The target is bacterial ATP synthase subunit delta.

Target sequence: MAEKVTIARPYAKAAFEFAREHGALARWSDFLANASAIVTDDRVAKLLLSPRVMPADLVEVIAGVCADSSGESPDKSANETLDEPMSNFLETLAHNRRLALLPQVAAIFETLRADVENIADVQVTSAMVLDDVQRTRLRDALAKRLKREVRLHVDIDPSLIGGAIVRCGDFVIDGSLKARLQRLATELTH

Starting nanobody, numbered sequentially along its chain: QVQLQESGGGLVQAGGSLRLSCTTSGFTYKEFLISWFRQAPGEEREFVGAIIPRSNSTDYADSVKGRFTISRDNAKNTFYLQMNSLKTEDTAVYYCAALKFPVTPGGGVVPVEYWGQGTQVTVSS

Predicted structure:
């Protein structure tokens, strides 16, 4: 449902940004996949709909299952607890009565993760040869802007009056003067 | 491996009380849900009630609400079904079941439900 995805998106983005900042994307992927599997089970889904069972009552059990069932560490014991940020995330969903959105949260998280793990191929058409320093500065600046690893493909086209055209998918920067390319590289590194 | 055993069944007069026990063994992980079901001859199994072991939250079928109570003894991994104000229609084999989410070989979880062998409850008029 489009409404579920719209409501789930802020939660997925918050989880994604936290996981990325802490180098924990794989752990959060496993956590969200397992939590999603639990809440989609028919027996659990009925409990989420029951007026006699508060969603918060299920958080502790979901967290326990997720902590016990992580496949990332073979040394993990049944007594392991879920990371505090992950438990807090479940509590937030429960407080807002949105545990049932975990499937949509997980799906959006995986889309966001795939985007950052892809290399962006960037086409640069330049009037003049770019030296190694210029190429490195441009690659690093574009990687920061695009939040992806960048691979430059440089073509020389003397018919440009000067500067360069940078293209990645629908993204285009037309810096047709050499000075504009140098300013772009300098601006994005400072 | 999870094993469940019910006990405490028997014959009781209408209006009487009976307490069933469900003892879990071989359980190395927290149960997600412990449920009681019953089955009269020729009928499908009917949900009676459930407890979430970690929170002690309970839910009951309308037919037994207010008469039956589920509880637990943490020290012995035993869950109880207290049945009061019994009626002849409560006559059935009573089963306990445990819902668990074991890890698959691929690293995800899958629901698995374990069942006891049942205990007979007979309510006479």
């Amino acid at each position: 449902m489009a409404e579920k995805v719209t409501i789930a998106r802020p939660y997925a983005k918050a989880a994604f940004e936290f996981a990325r900042e802490h180098g924990a994307l794989a752990r959060w992927s496993d956590f969200l996949a397992n939590a999603s599997a639990i809440v989609t089970d028919d027996r659990v889904a009925k409990l989420l709909l029951s007026p006699r069972v508060m969603p918060a009552d299920l958080v502790e059990v979901i967290a326990g299952v997720c902590a016990d069932s992580s496949g990332e560490s073979p040394d993990k014991s049944a007594n392991e607890t879920l990371d505090e940020p992950m438990s807090n995330f479940l509590e937030t969903l429960a407080h807002n009565r949105r545990l049932a959105l975990l499937p949509q949260v997980a799906a959006i998280f995986e889309t966001l993760r795939a985007d950052v793990e892809n290399i962006a191929d960037v086409q640069v058409t330049s009037a003049m040869v770019l030296d190694d320093v210029q190429r490195t500065r441009l690659r690093d600046a574009l990687a920061k802007r695009l939040k992806r690893e960048v691979r430059l493909h440089v073509d020389i086209d003397p018919s440009l009056i000067g500067g360069a055209i940078v293209r990645c998918g629908d993204f285009v920067i037309d810096g047709s003067l050499k000075a504009r390319l140098q300013r772009l590289a300098t601006e994005l590194t400072h | 491996q999870v094993q469940l055993q019910e006990s405490g069944g028997g014959l009781v007069q209408a209006g009487g009380s009976l307490r069933l026990s469900c003892t879990t063994s071989g359980f190395t992980y927290k149960e997600f849900l412990i449920s009681w079901f019953r089955q009269a001859p020729g009928e499908e199994r009917e949900f009676v009630g459930a407890i979430i072991p970690r929170s002690n939250s309970t839910d009951y079928a309308d037919s037994v609400k207010g008469r039956f109570t589920i509880s637990r003894d943490n020290a012995k991994n035993t869950f109880y079904l207290q049945m009061n104000s019994l009626k002849t229609e409560d006559t059935a084999v009573y089963y306990c079941a445990a819902l668990k989410f074991p890890v698959t070989p691929g690293g995800g979880v899958v629901p698995v439900e374990y069942w006891g062998q049942g205990t007979q409850v007979t309510v006479s008029s």

All structures and outcomes here are computed predictions, so real binding may differ.

Q: What happens with Ser57→Gly/Asp59→Gly/Phe101→Leu? In the starting design, the first baseline, CDR2 residues Ser57 and Asp59 hydrogen-bond to target Asp57 and Ser50, respectively. Phe101 in CDR3 rests against target Ile38, Asp41 and Val44.

A: Computed binding goes down, and the baseline stays. The model cannot place this variant reliably. Losing two hydrogen-bonding side chains and an aromatic ring could each matter, but their effects cannot be separated.

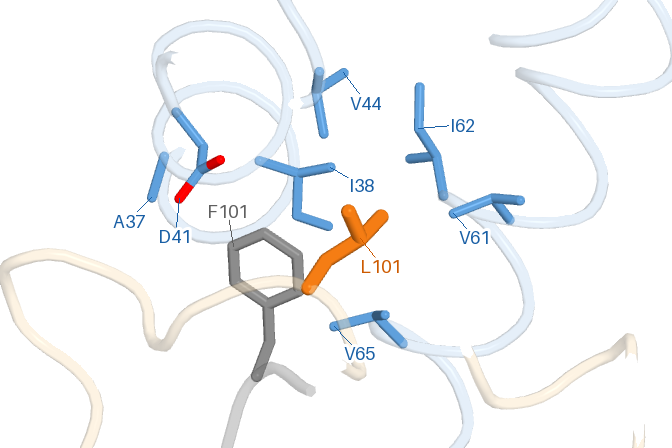
Phe101→Leu is shown with the old side chain in gray, the new one in orange and target residues, including Ile38, Asp41 and Val44, in blue. Each close-up shows one of several predicted models, with close polar atoms joined by dashes; the text goes by what most predictions agree on, which may be fewer bonds.

Q: How does Phe32→Met fare? This CDR1 ring lies on a hydrophobic patch formed by target Ile38, Val44, Leu58, Val61, Ile62 and Val65.

A: The variant underperforms in silico and is set aside. No dependable binding position emerges. Methionine is also hydrophobic, but its flexible chain may fill the patch less well than a flat ring.

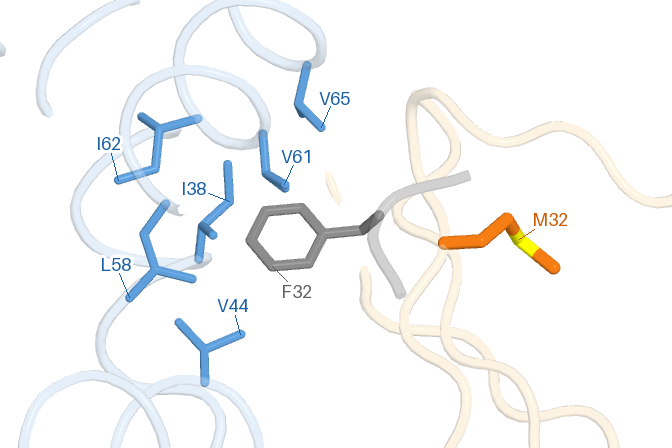
Phe32→Met is shown among target Ile38, Val44, Leu58, Val61, Ile62 and Val65.

Q: What does Gly108→Arg do? This CDR3 glycine only grazes target Asn34.

A: By the model, the variant is far more likely to bind, and it becomes the baseline. Arg108 lies against target Asp30 and Ala33 and forms a salt bridge with that aspartate. The backbone of binder Gly107 also gains a hydrogen bond to target Asn34. The long, positive side chain probably anchors the loop to an acidic site that glycine cannot reach.

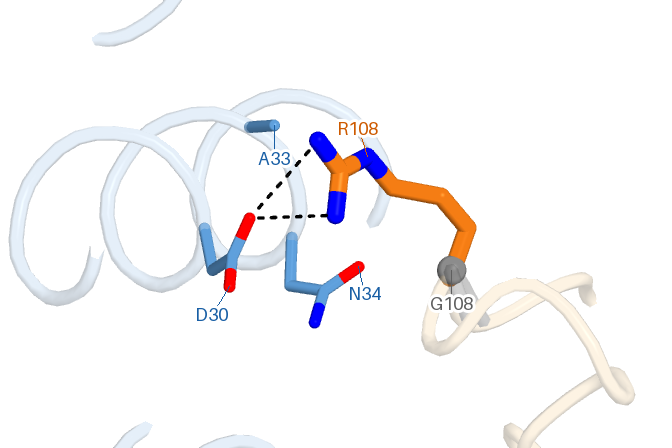
Gly108→Arg appears beside target Asp30, Ala33 and Asn34.

Q: What follows from Leu99→Asn in CDR3, where the leucine leans on target Arg43?

A: Computed binding goes down, so Leu99 stays. Asn99 keeps that contact and hydrogen-bonds to target Asp41 and Arg43, while binder Leu33 and Phe37 also reach the arginine. However, binder Phe32 loses touch with target Ile38, Val44 and Val61. The new polar bonds apparently do not repay the lost hydrophobic packing.

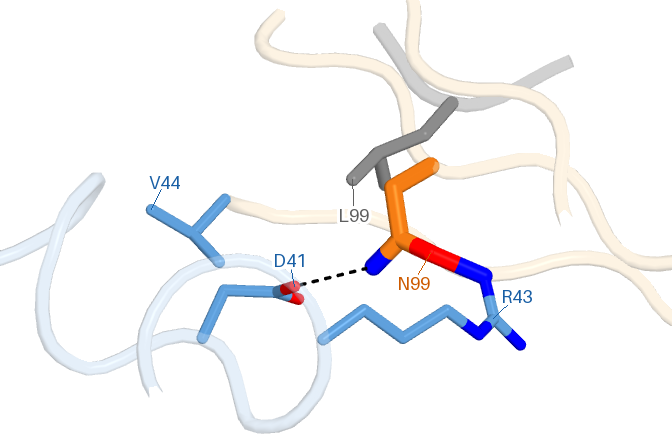
Leu99→Asn is drawn with target Asp41, Arg43 and Val44.

Q: How does Ser55→Gln/Arg108→Ser compare? Ser55 in CDR2 touches target Asp57, and binder Arg108 pairs with target Asp30 while resting on Ala33.

A: It underperforms by a wide margin in silico and is dropped. Gln55 reaches target Asp57 and Glu60, but Ser108 merely brushes target Asn34, and binder Arg54 leaves target Val61. Given the effect of adding Arg108 alone, its removal is the likeliest cause.

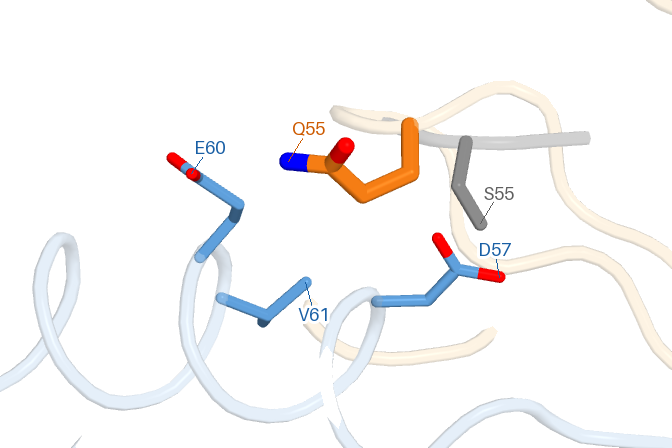
Ser55→Gln is shown near target Asp57, Glu60 and Val61.

Q: What about Tyr29→Phe/Gly107→Arg/Val109→Asp? Tyr29 in CDR1 has no lasting target contact. In CDR3, the backbones of Gly107 and Val109 hydrogen-bond to target Asn34, and the valine also nestles against target Asn34 and Val65.

A: The model rates this variant far less likely to bind, leaving the baseline in place. It yields no trustworthy complex. Putting a charged aspartate beside hydrophobic target Val65 is a plausible cost, though this variant does not isolate it.

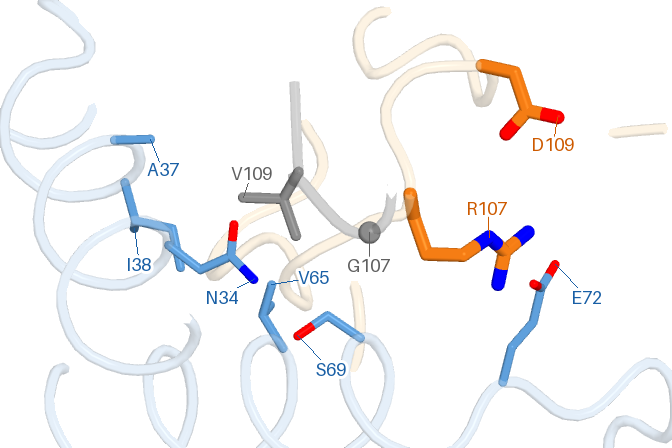
Val109→Asp/Gly107→Arg is laid onto the baseline's pose, near target Asn34, Ile38, Val65 and Glu72.

Q: What does Gly107→Arg do alone, at the residue whose backbone bonds to target Asn34?

A: Computed binding is about level, and the swap is not kept. Arg107 preserves that bond and adds one to the backbone of target Ser70, with no evident benefit. Its tolerance here points suspicion for the previous result toward Val109→Asp.

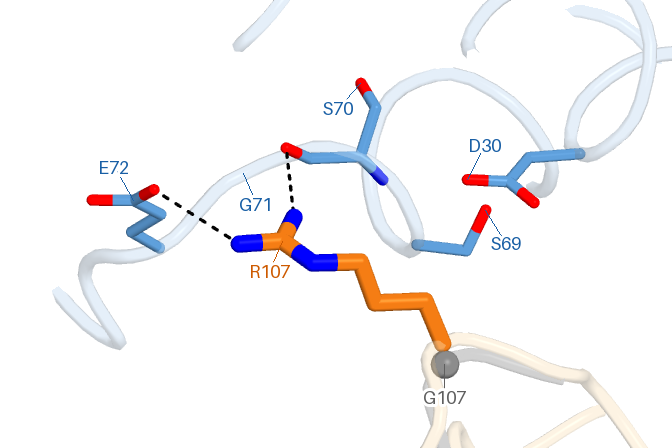
Gly107→Arg appears with target Asp30, Ser69, Ser70 and Glu72.

Q: What is the effect of Gly26→Trp/Phe27→Asp? Neither CDR1 residue touches the target consistently.

A: The variant roughly matches the baseline in silico and is not adopted. The new residues also stay off the interface, which probably explains why such large changes in size and charge matter so little.

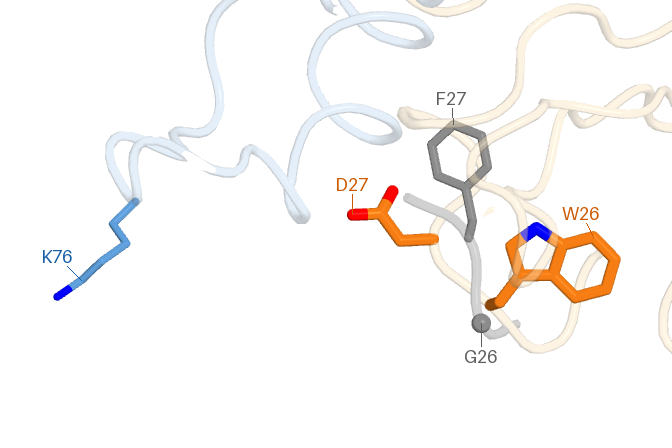
Gly26→Trp/Phe27→Asp is drawn with target Lys76.

Q: How does Phe32→Tyr fare? In this baseline, the CDR1 ring contacts target Ile38, Val44, Leu58, Val61 and Ile62.

A: The variant is less likely to bind, by the model, and is discarded. Tyr32 holds no stable contact, and binder Arg54 loses target Val61. The added hydroxyl is probably hard to accommodate among nonpolar side chains that offer it no hydrogen-bond partner.

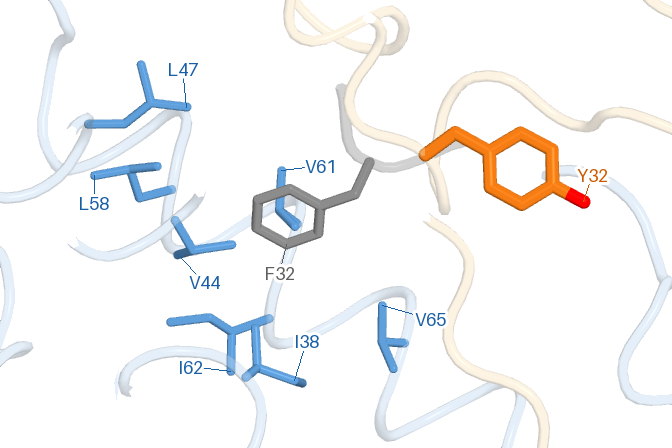
Phe32→Tyr is shown with target Ile38, Val44, Leu58, Val61 and Ile62.

Q: What happens with Val103→Arg/Glu113→Gln in CDR3? Val103 touches target Ser69, and Glu113 lies against target Arg43 in a salt bridge.

A: Computed binding goes up, and both swaps enter the baseline. Arg103 hydrogen-bonds to the backbones of target Val65, Cys66 and Asp68 and rests against that aspartate. Gln113 still touches target Arg43, without the salt bridge. Arginine suits the exposed carbonyls at the end of a helix, which may explain the gain, although neither swap is tested alone.

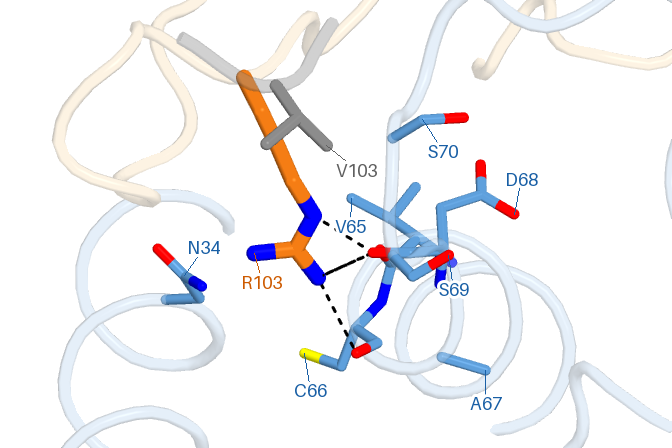
Val103→Arg appears beside target Val65, Cys66, Asp68 and Ser69.

Q: What comes of Phe32→Val/Arg54→Ser/Gln113→Arg? Binder Phe32 now covers target Ile38, Val44, Val61, Ile62 and Val65. Arg54 in CDR2 touches target Val61, and Gln113 in CDR3 touches target Arg43.

A: This variant outperforms the baseline in silico and replaces it. The binder shifts position, and Val32 has no lasting contact. Ser54 hydrogen-bonds to target Glu60, and Arg113 forms a salt bridge with target Asp41. Binder Glu31 now meets target Gly64 and Val65, and framework Phe47 meets target Arg43, while binder Ile52 leaves target Val61. Since methionine and tyrosine at position 32 each lower computed binding, the rearranged interface may be compensating for the missing ring. No single swap can take the credit.

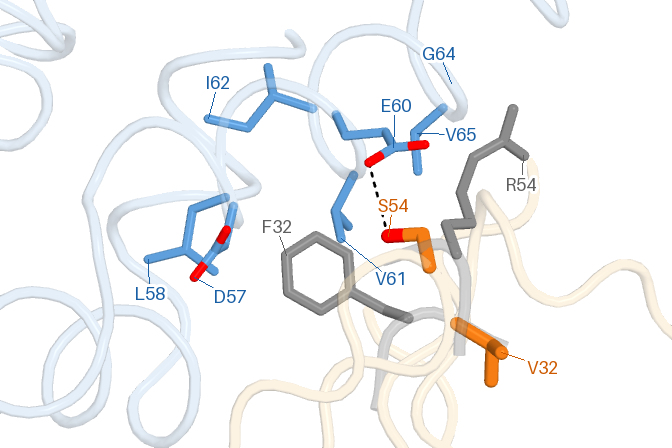
Arg54→Ser/Phe32→Val is drawn with target Leu58, Glu60, Val61 and Val65.

Q: How does Leu33→Ile/Arg108→Tyr/Pro111→Val compare? Leu33 in CDR1 rests on target Leu47. In CDR3, Arg108 engages target Asp30 and Ala33, while Pro111 just skims target Asp41.

A: Computed binding goes down sharply, and the baseline holds. The model finds no convincing placement. Tyrosine cannot supply the salt bridge, which fits the earlier drop when Arg108 is replaced, though altered branching at position 33 or the loss of proline's rigidity may contribute.

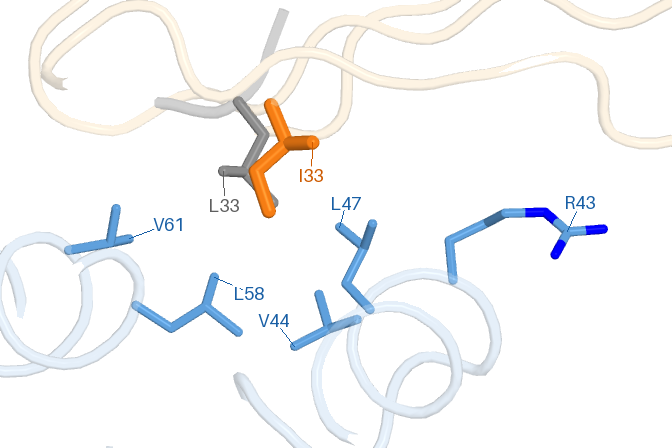
Leu33→Ile is shown near target Val44, Leu47 and Leu58.

Q: What does Lys100→Thr do? This CDR3 lysine makes no persistent target contact.

A: By the model, the variant is about as likely to bind, and Lys100 stays. Thr100 has no lasting contact either. Binder Leu99 and Pro111 take over from Phe101 against target Asp41, Leu99 leaves target Arg43, and binder Ser54 loses its hydrogen bond to target Glu60. These adjustments seem to have little net effect.

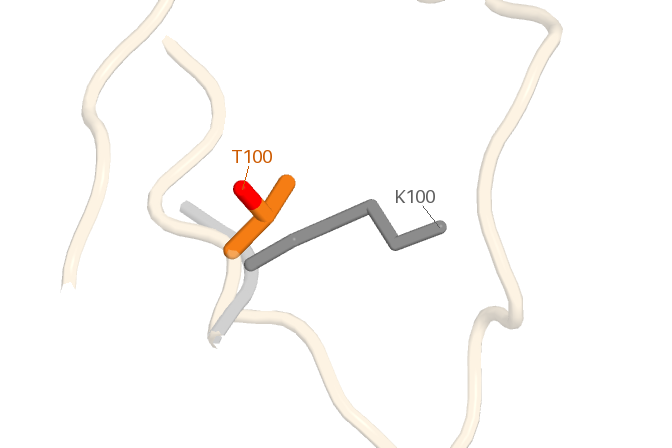
Lys100→Thr is shown with no target residue close enough to draw.

Q: What about Ala50→Gln/Thr58→Gly/Pro111→Tyr? In CDR2, Ala50 has no regular contact and Thr58 lightly brushes target Arg52 and Val53. Pro111 in CDR3 grazes target Asp41.

A: The variant underperforms heavily in silico and is not kept. Its position on the target is uncertain, and the sparse original contacts do not explain the result. Added bulk or flexibility might distort the loops.

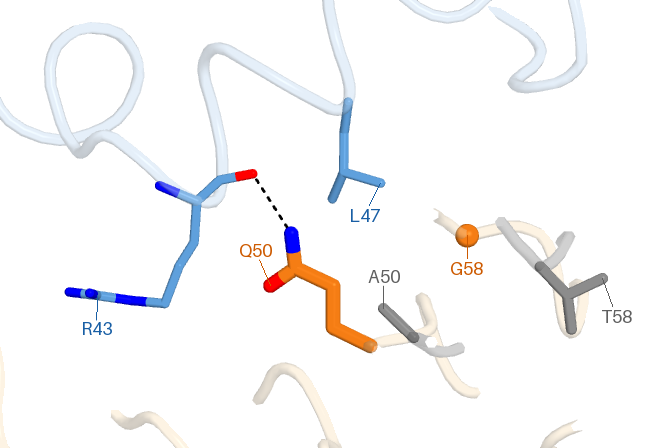
Thr58→Gly/Ala50→Gln appears with target Arg43 and Leu47.

Q: What follows from Ser54→Lys/Ser55→Gly/Val109→Tyr? In CDR2, Ser54 hydrogen-bonds to target Glu60 and Ser55 touches target Asp57. Val109 in CDR3 sits against target Asn34 and Val65, its backbone bonded to the asparagine.

A: The model finds this variant far less likely to bind, so the baseline stands. Lys54 forms a salt bridge with target Glu60, Gly55 hardly reaches target Asp57, and binder Ser57 gains interactions with target Val53, Met54 and Asp57. Tyr109 touches target Asn34, Val65 and Ser69 but lacks the backbone bond. Binder Gly107 also loses its bond to target Asn34, and Arg108 lets go of target Asp30 and Ala33. The bulky tyrosine may pry this stretch of CDR3 away, outweighing the new CDR2 contacts.

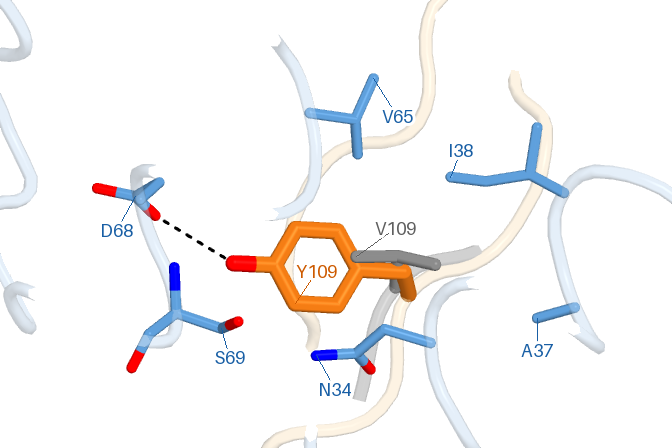
Val109→Tyr is drawn beside target Asn34, Val65 and Ser69.

The best design overall carries Phe32→Val/Arg54→Ser/Val103→Arg/Gly108→Arg/Glu113→Arg relative to the start. By the model it is far more likely to bind than the starting nanobody, and its interface is predicted with confidence.

Final sequence: QVQLQESGGGLVQAGGSLRLSCTTSGFTYKEVLISWFRQAPGEEREFVGAIIPSSNSTDYADSVKGRFTISRDNAKNTFYLQMNSLKTEDTAVYYCAALKFPRTPGGRVVPVRYWGQGTQVTVSS

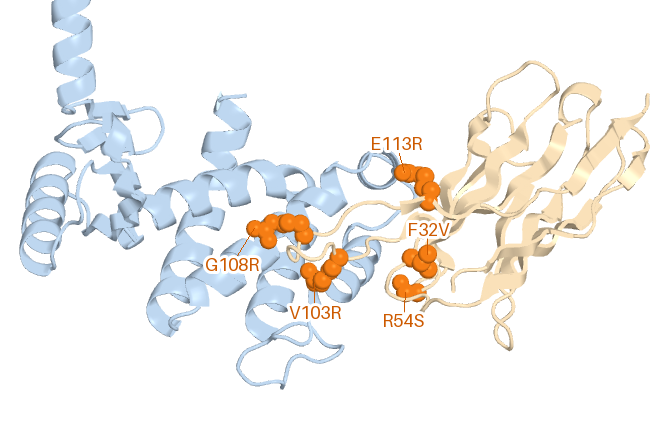
The whole final complex shows the target in pale blue and the binder in pale orange, with side chains that differ from the start as orange spheres.

Against this target, the predictions favor a CDR3 with well-placed arginines. The clearest case is Arg108, paired with target Asp30. Arg103 at the target backbone around Val65 to Asp68 and Arg113 at target Asp41 are supported only in combination with other swaps. Positive charge alone seems insufficient, since arginine at binder position 107 brings no computed gain.

The favored interface also keeps hydrophobic side chains at binder Leu33, Leu99, Phe101 and Val109, facing target Leu47, Arg43, Ile38 and Val65, respectively. The backbones of binder Gly107 and Val109 hold target Asn34. In CDR2, the short polar residues Ser54, Ser57 and Asp59 hydrogen-bond to target Glu60, Asp57 and Ser50.

The predictions disfavor asparagine at binder position 99, along with combinations that remove Arg108, put charge or bulk at 109, replace Pro111 or introduce glycines into CDR2. Binder position 32 prefers phenylalanine to methionine or tyrosine, and valine is supported there only alongside other swaps in a shifted pose. Extra contacts do not by themselves raise computed binding, so each needs weighing against what it displaces.